Student: The target is a DUF3039 domain-containing protein from Actinomycetes, possibly just one domain of it: MEHELRAEYADGSSPDDIDPAVKTWHVVREGDGLTGMCGHELDPGAAVRSVDLWGTGKVPICHSCGALYLRESP

The starting binder is a nanobody: QLQLVESGGGLVQAGGSLRLSCTASGSTVFAGWFRQGPGKEREFVASIYESGDDTYYVDSVKGRFTISRDNAKNTLYLQMNSLKSEDTAVYYCAAIASGTTKAEGHWGKGTRVTVSS

Backbone model:
């Protein structure tokens, strides 16, 4: 199962802004389109990052997405 | 390989308290507690980030359970108060290891909690 991170932006920020403020990152399964594992709907223009960045400690991930990702891990 | 070992499970009467511990062999960036009741799927309970300030609880335990961590000891805790029979489950610790380029989940073997009426 492939996963990616997609950004949820802070209030008043948008992916179209020059330097958009990311509130948190959501885990999205490949094939689920713009819906995080927790059910959060994401902006079509939301930034995409590798889920492997999670282990670096550099990106904050939605708690529910993180929990569901762990549950799907073998 | 990150290894996780739970302890503190046992038999307790409804209304009682237990404290679970999870000792990790290394640092974790994200850790949480899950539980599996008889005949049920494993469910998320609570999670915590490395800082210790960023915590989350499912509604059914909010106000009764407290997750915390001691990074000097690589240990995660779950303080369970006001226990109910529906809290009966095997409790599992799970985590993402710190300082890796892989986001692999690691799981403990679980510790059994039985809440009697």
């Amino acid at each position: 199962m492939e996963h990616e991170l997609r950004a949820e932006y802070a209030d008043g920020s948008s992916p179209d802004d020059i330097d958009p403020a990311v509130k948190t990152w959501h885990v999205v399964r490949e094939g689920d389109g713009l819906t995080g594992m927790c059910g959060h709907e994401l902006d079509p223009g939301a930034a995409v990052r590798s889920v492997d960045l999670w282990g670096t400690g550099k990106v904050p991930i939605c708690h529910s997405c993180g929990a569901l990702y762990l549950r799907e891990s073998p | 390989q990150l290894q996780l070992v739970e302890s503190g499970g046992g038999l307790v009467q409804a209304g009682g308290s237990l404290r679970l511990s999870c000792t990790a062999s290394g640092s974790t960036v994200f850790a949480g507690w899950f539980r599996q009741g008889p005949g049920k799927e494993r469910e998320f309970v609570a999670s915590i980030y490395e800082s210790g300030d960023d915590t989350y609880y499912v509604d059914s335990v909010k106000g009764r359970f407290t997750i915390s961590r001691d990074n000097a000891k690589n240990t995660l805790y779950l303080q369970m108060n006001s226990l109910k029979s529906e809290d009966t489950a095997v409790y599992y610790c799970a985590a993402i290891a710190s300082g890796t380029t892989k986001a692999e989940g690691h799981w403990g073997k679980g510790t059994r909690v039985t809440v009697s009426s």

Where do they meet?

Tutor: The site is mostly helical, taking in target Val51, Asp52, Trp54 to Gly57, Pro60, Ile61 and much of His63 to Arg71. Numbering runs sequentially along each chain, with no antibody scheme. The complexes are modeled, and every binding outcome is a prediction rather than a measurement.

Student: Binder Ser47 hydrogen-bonds to target His63, which Ile48 grazes, and Ser98 brushes target Gly55. What would you anticipate from serine 47 to glycine, isoleucine 48 to valine and serine 98 to arginine?

Tutor: A decline in predicted binding, so the starting design remains the reference, the best so far and the basis for the next variant. No reliable pose emerges. Losing the serine's hydrogen bond may contribute, but the replacements can't be judged separately.

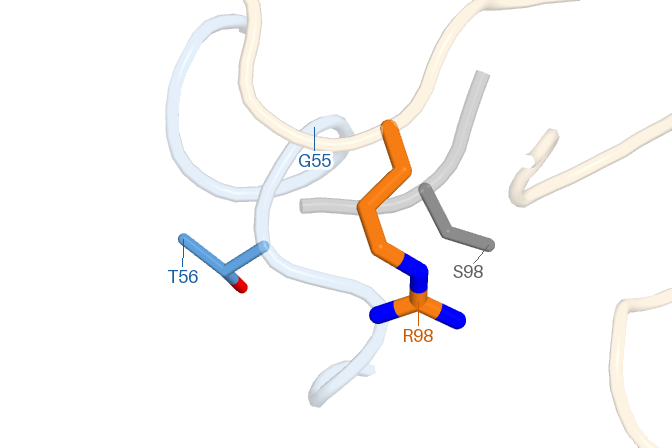
Serine 98 to arginine, with the old side chain gray, the new one orange, and target Gly55 and Thr56 blue. Here and below, any dashes link polar atoms that lie close in one sampled model; a bond that most other predictions lack is treated as absent in the text.

Student: Binder Ala103 rests on target Val51 and Trp54, its backbone bonding to target Asp52 and Tyr69. With alanine 103 to leucine, serine 47 to arginine and serine 98 to histidine, does the binder become less sticky?

Tutor: Yes, far less sticky in the prediction, with no trustworthy placement. All three side chains grow, so crowding is plausible.

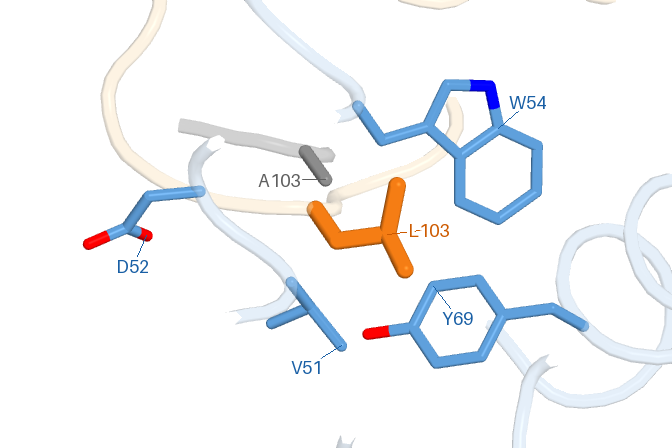
Alanine 103 to leucine beside target Val51, Asp52, Trp54 and Tyr69.

Student: Binder Thr100 skims target Asp52, Gly55 and Thr56. Does threonine 100 to isoleucine gain or lose affinity?

Tutor: Neither; predicted affinity is about the same, and the reference stays. Isoleucine finds no lasting contact, suggesting that this side chain contributes little.

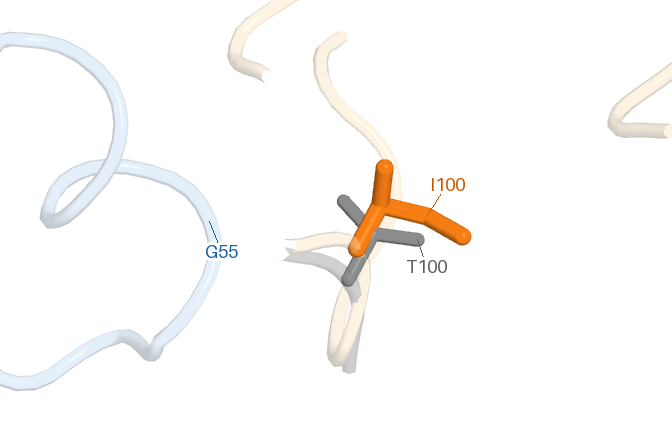
Threonine 100 to isoleucine near target Gly55.

Student: Binder Ile96 lies against target Trp54 and Leu70. Does isoleucine 96 to valine reduce the hold?

Tutor: No, the modeled hold is essentially unaffected, and the reference is unchanged. Valine reaches both partners, so a smaller branched hydrophobe apparently suffices.

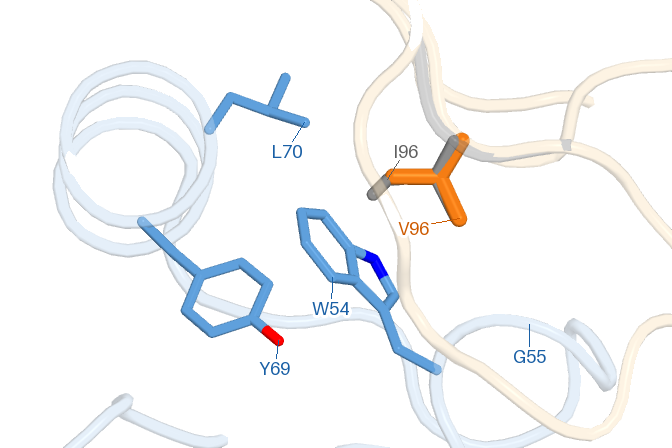
Isoleucine 96 to valine with target Trp54, Gly55, Tyr69 and Leu70.

Student: Binder Asp54 presses against target His63 and hydrogen-bonds to it. Is aspartate 54 to serine an upgrade or a downgrade?

Tutor: A sideways move in predicted binding, so it isn't kept. Serine loses the packing but retains the hydrogen bond, which suggests that the negative charge is dispensable.

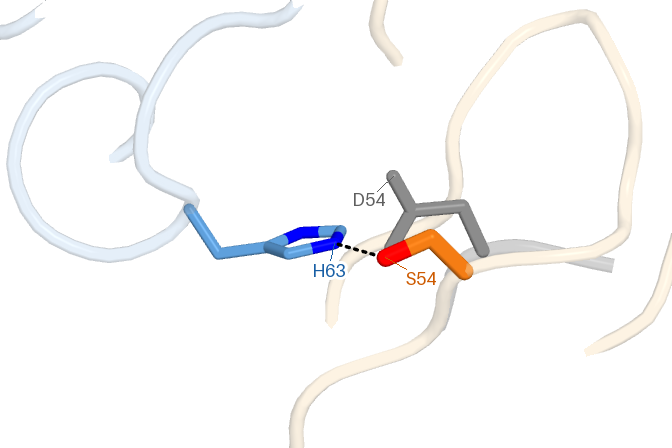
Aspartate 54 to serine beside target His63.

Student: Binder Tyr56 also leans on target His63. Is the binder worse after tyrosine 56 to phenylalanine?

Tutor: No, it is expected to bind about the same, and tyrosine stays. Phenylalanine meets the same histidine, so the hydroxyl seems to add little in this design.

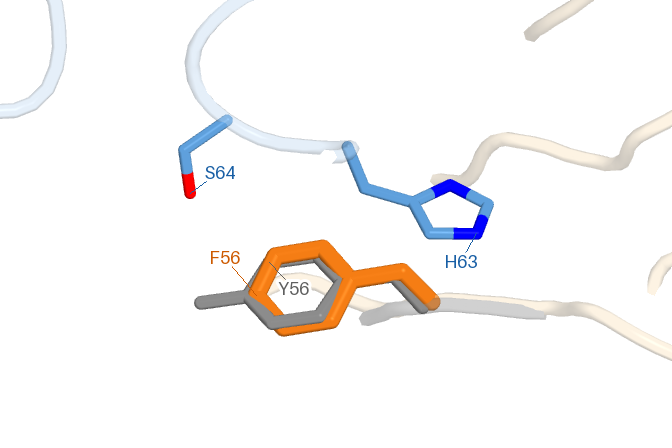
Tyrosine 56 to phenylalanine near target His63 and Ser64.

Student: Binder Lys102 only grazes target Asp52. What would you anticipate from lysine 102 to asparagine?

Tutor: A predicted improvement, making this the reference. The backbone of Asn102 hydrogen-bonds to target Asp52 and Tyr69. Binder Ala103 gives up its bond to that aspartate, while binder Ile96 reaches that tyrosine. Since the new bonds use backbone atoms, asparagine may help by letting the loop settle differently.

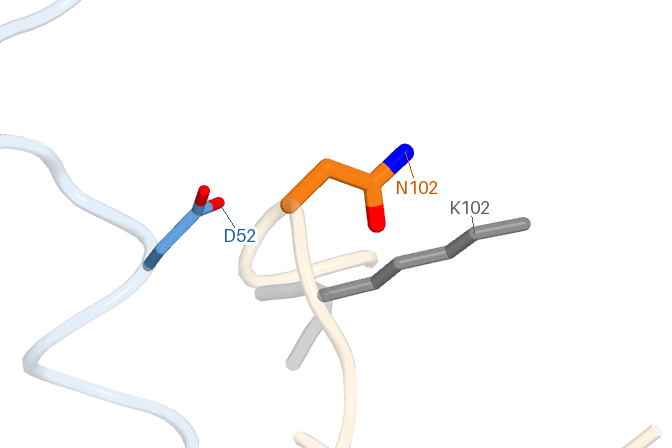
Lysine 102 to asparagine beside target Asp52.

Student: Binder Ile96 now touches target Trp54, Tyr69 and Leu70, Ser47 bonds to target His63, and Thr101 brushes target Asp52. Do serine 47 to histidine, isoleucine 96 to lysine and threonine 101 to asparagine make it less sticky?

Tutor: Yes, much less by prediction, and its position becomes uncertain. A charge in a hydrophobic patch or a ring at 47 could each be costly, though neither is isolated here.

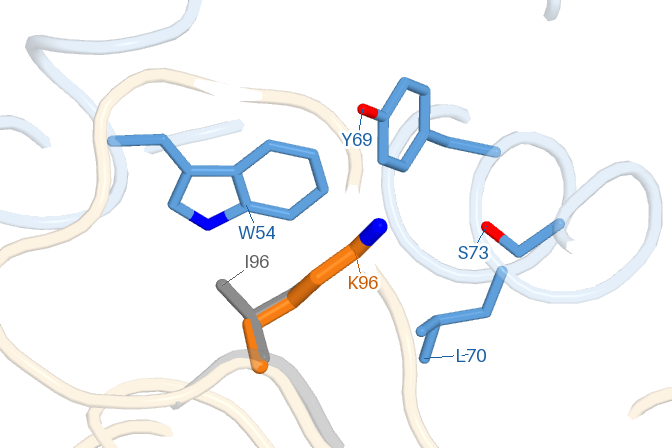
Isoleucine 96 to lysine, laid onto the reference pose, with target Trp54, Tyr69 and Leu70.

Student: Binder Ala103 now contacts target Val51, Trp54 and Tyr69, with a backbone bond to the tyrosine. Does alanine 103 to asparagine gain or lose affinity?

Tutor: It gains predicted affinity and becomes the reference. Asn103 fits against target Val51, Asp52 and Tyr69 and hydrogen-bonds to the latter two. An amide can both donate and accept, which probably suits this polar edge. Elsewhere, binder Tyr49, Tyr56 and Thr100 gain bonds to target Trp54, Ser64 and Thr56 respectively, while binder Val29 loses packing.

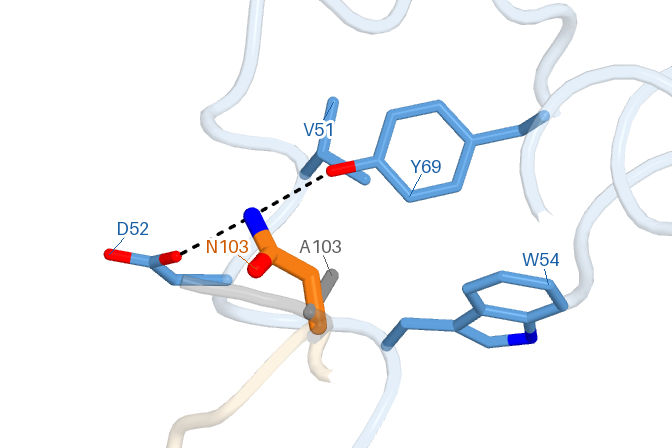
Alanine 103 to asparagine among target Val51, Asp52, Trp54 and Tyr69.

Student: Binder Gly105 lightly touches target Leu70 and Pro74. Does glycine 105 to phenylalanine reduce the hold?

Tutor: Yes, the computed hold is greatly reduced, with no dependable pose. There may be no room for a ring, or the loop may need glycine's backbone freedom.

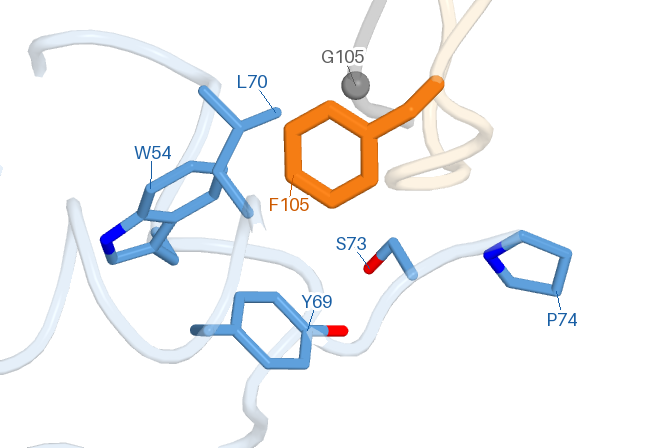
Glycine 105 to phenylalanine near target Tyr69, Leu70, Ser73 and Pro74.

Student: Binder Phe30 nestles among target Trp54, His63, Gly66 and Leu70. Binder Thr55 grazes target His63, and Thr101 rests on target Asp52. Are phenylalanine 30 to tyrosine, threonine 55 to isoleucine and threonine 101 to serine together an upgrade or a downgrade?

Tutor: A large predicted downgrade, without a convincing complex. Burying a hydroxyl at 30 could be expensive, but the other replacements may share the blame.

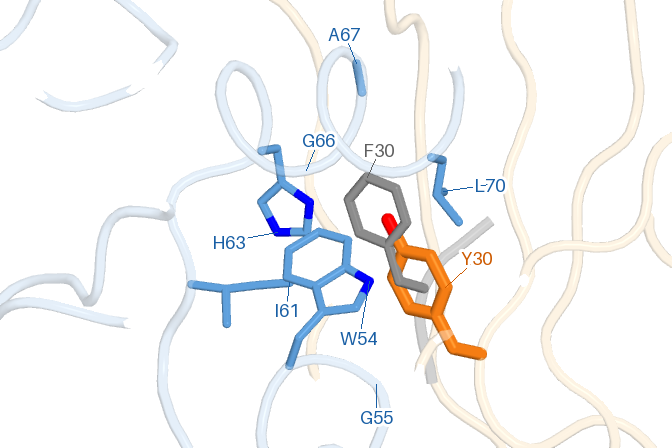
Phenylalanine 30 to tyrosine among target Trp54, His63, Gly66 and Leu70.

Student: Binder Ile96 touches target Trp54 and Leu70, Asn102 now pairs backbones with target Asp52 and Gly55, and Asn103 bonds to target Asp52 and Tyr69. Is binding worse after isoleucine 96 to valine, asparagine 102 to lysine and asparagine 103 to valine?

Tutor: Yes, it is predicted to be worse. Val96 keeps its partners, but Lys102 merely rests on target Asp52. Val103 packs nearby and bonds to that aspartate through its backbone, losing target Tyr69. Since Val96 alone is neutral earlier, the missing asparagines are the likelier cause.

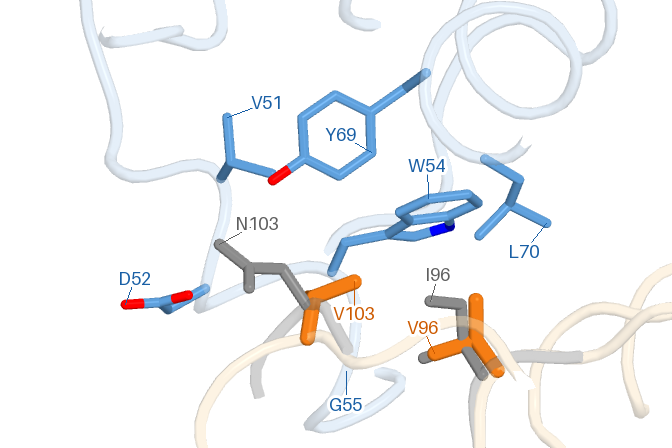
Asparagine 103 to valine and isoleucine 96 to valine with target Val51, Asp52, Trp54, Tyr69 and Leu70.

Student: What would you anticipate from serine 47 to tyrosine alone, given the serine's bond to target His63?

Tutor: A steep decline in predicted binding. No pose is reliable, and the bulky ring probably can't fit where serine does.

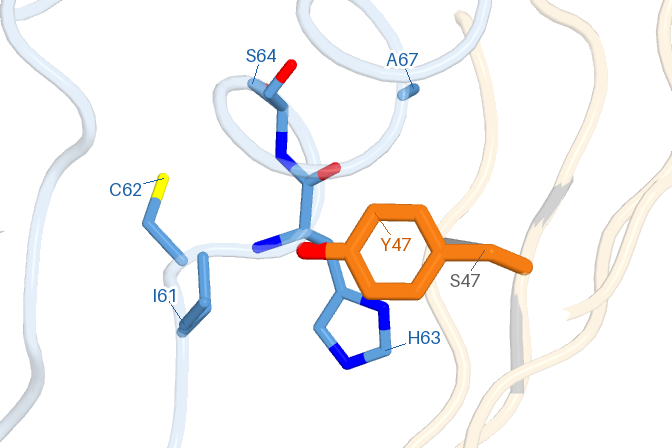
Serine 47 to tyrosine, laid onto the reference pose, near target His63, Ser64 and Ala67.

Student: Binder Asn102 has those backbone bonds to target Asp52 and Gly55. With asparagine 102 to aspartate, is the binder less sticky?

Tutor: Yes, far less in the model. Asp102 keeps no stable target contact. The two side chains are similar in shape, so repulsion from target Asp52 is a likely explanation.

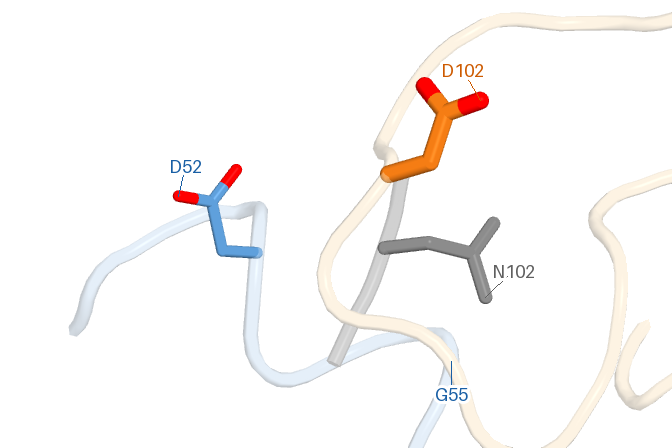
Asparagine 102 to aspartate near target Asp52 and Gly55.

Student: Back at the serine that bonds to target His63, does serine 47 to aspartate gain or lose affinity?

Tutor: It loses predicted affinity. Asp47 still bonds to the histidine and also presses on it, but binder Phe30 loses contact there. Binder Arg42 and Tyr49 lose their bonds to target Arg71 and Trp54 respectively. The larger, charged group seems to unsettle the surrounding interface.

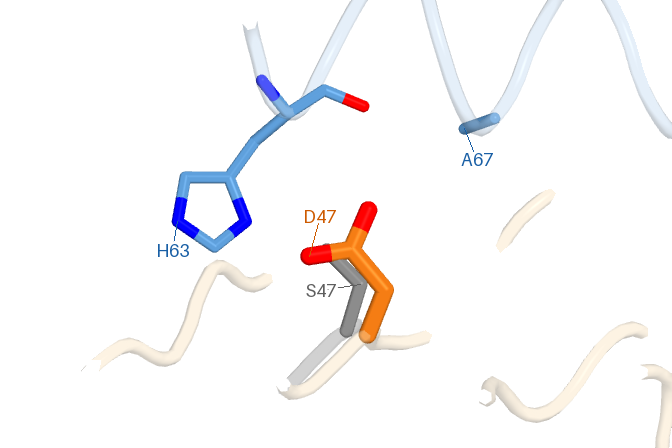
Serine 47 to aspartate beside target His63 and Ala67.

Student: Binder Val29 skims target Trp54, Gly55 and Gly57, Ser98 brushes target Gly55, and Ile96 sits on target Trp54 and Leu70. Do valine 29 to isoleucine, isoleucine 96 to valine and serine 98 to tyrosine reduce the hold?

Tutor: No, the predicted hold becomes firmer, and all three enter the reference. Ile29 lies against target Gly57, Tyr98 covers target Thr56 and Gly57, and Val96 keeps its partners. Larger side chains at 29 and 98 plausibly turn glancing contacts into packing, though no single replacement can take the credit.

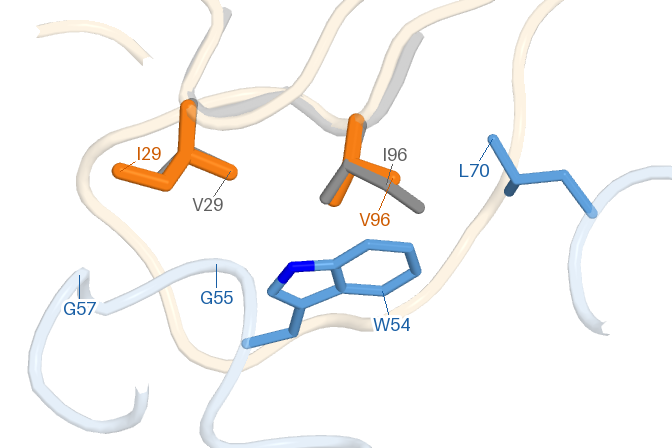
Isoleucine 96 to valine and valine 29 to isoleucine with target Trp54, Gly55, Gly57 and Leu70.

Student: Starting from those contacts, with Asn102 still bonded to target Asp52 and Gly55, are isoleucine 29 to valine, valine 96 to isoleucine and asparagine 102 to lysine an upgrade or a downgrade?

Tutor: A large computed downgrade. Val29 touches target Gly55 and Gly57, and Ile96 meets target Trp54 and Leu70, but Lys102 has no steady partner. Binder Thr100 and Tyr56 also lose their hydrogen bonds to the target. Losing Asn102 is the likeliest cause, given the other variants there, though it isn't isolated.

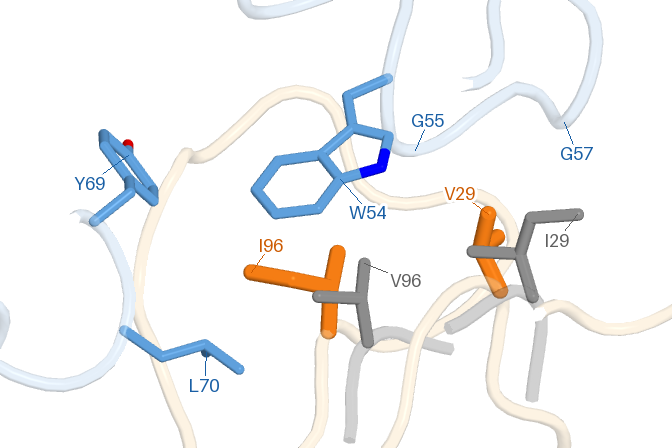
Valine 96 to isoleucine and isoleucine 29 to valine with target Trp54, Gly55, Gly57 and Leu70.

Student: Binder Tyr49 bonds to target Trp54 and the Ile61 backbone, and packs against target Ile61 and His63. Binder Tyr56 touches target His63 and bonds to target Ser64, while Ala97 grazes target Gly55. Is binding worse after tyrosine 49 to valine, tyrosine 56 to serine and alanine 97 to tyrosine?

Tutor: Yes, far worse by prediction, and the pose shifts. Val49 touches target Gly55, Gly57 and Ile61, Ser56 touches target His63, and Tyr97 finds no lasting partner. The old tyrosines' hydrogen bonds vanish, as do the backbone bonds of binder Gly99 and Thr100. Those rings may help orient the binder, although the new one could also displace it.

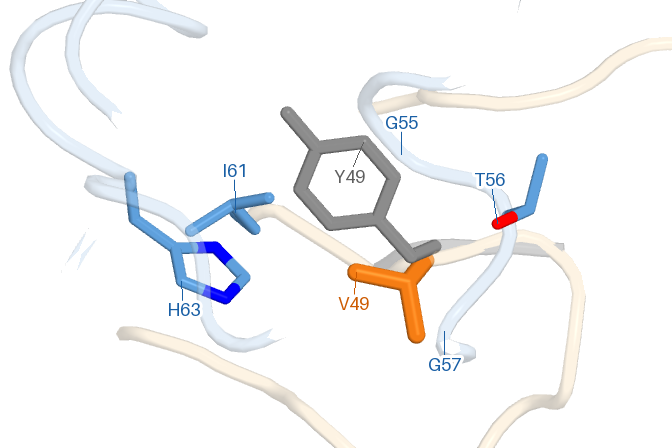
Tyrosine 49 to valine, with the old binder laid onto the new pose, near target Gly55, Gly57, Ile61 and His63.

Student: Binder Asp54 still touches and bonds to target His63. What would you anticipate from aspartate 54 to histidine?

Tutor: A severe predicted decline, with no credible placement. Since serine is tolerated earlier, the ring's bulk is a likelier problem than the lost charge.

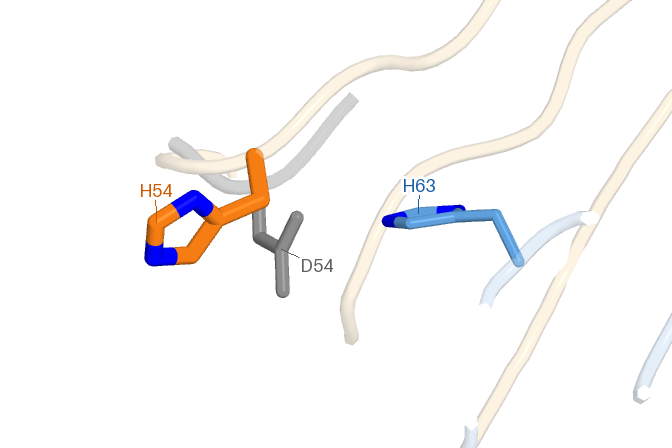
Aspartate 54 to histidine, laid onto the reference pose, beside target His63.

Student: Which design comes out best overall?

Tutor: The one carrying valine 29 to isoleucine, isoleucine 96 to valine, serine 98 to tyrosine, lysine 102 to asparagine and alanine 103 to asparagine. It is predicted to bind far better than the start, with a confidently modeled interface.

Its sequence is: QLQLVESGGGLVQAGGSLRLSCTASGSTIFAGWFRQGPGKEREFVASIYESGDDTYYVDSVKGRFTISRDNAKNTLYLQMNSLKSEDTAVYYCAAVAYGTTNNEGHWGKGTRVTVSS

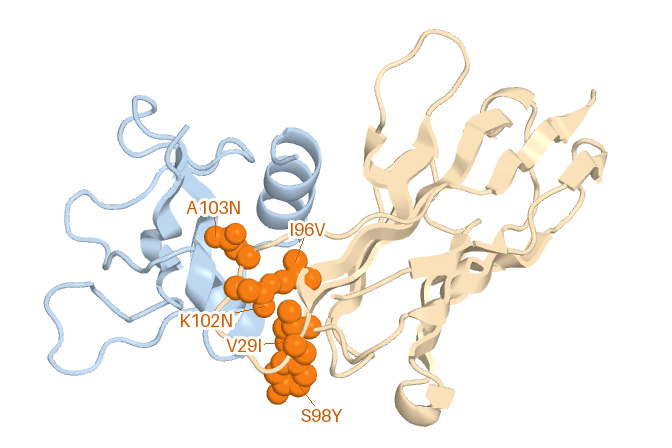
The whole final complex, with the target pale blue, the binder pale orange and the side chains that differ from the start as orange spheres.

Student: So what does this target want from a binder?

Tutor: The predictions favor a hydrophobic center, with binder Phe30 and either valine or isoleucine at 96 against target Trp54 and Leu70. Binder Trp107 also covers that leucine, and binder Phe34 and Phe44 meet target Ala67, though these three are never varied.

Around target His63, they favor small polar residues, serine at 47 and aspartate or serine at 54, flanked by binder Tyr49 and an aromatic ring at 56. Near target Asp52 and Tyr69, they favor neutral asparagines at 102 and 103, each supported by a single replacement, in a loop whose backbone bonds to the target's. Binder Ile29 and Tyr98 extend the packing over target Thr56 and Gly57, with support only as a group with Val96.

They disfavor bulky rings at binder positions 47, 54 and 105, aspartate at 47, and either lysine or aspartate at 102. Less certainly, because the replacements come in combinations, they argue against a charge at 96, a hydroxyl on Phe30, and removing both rings at 49 and 56.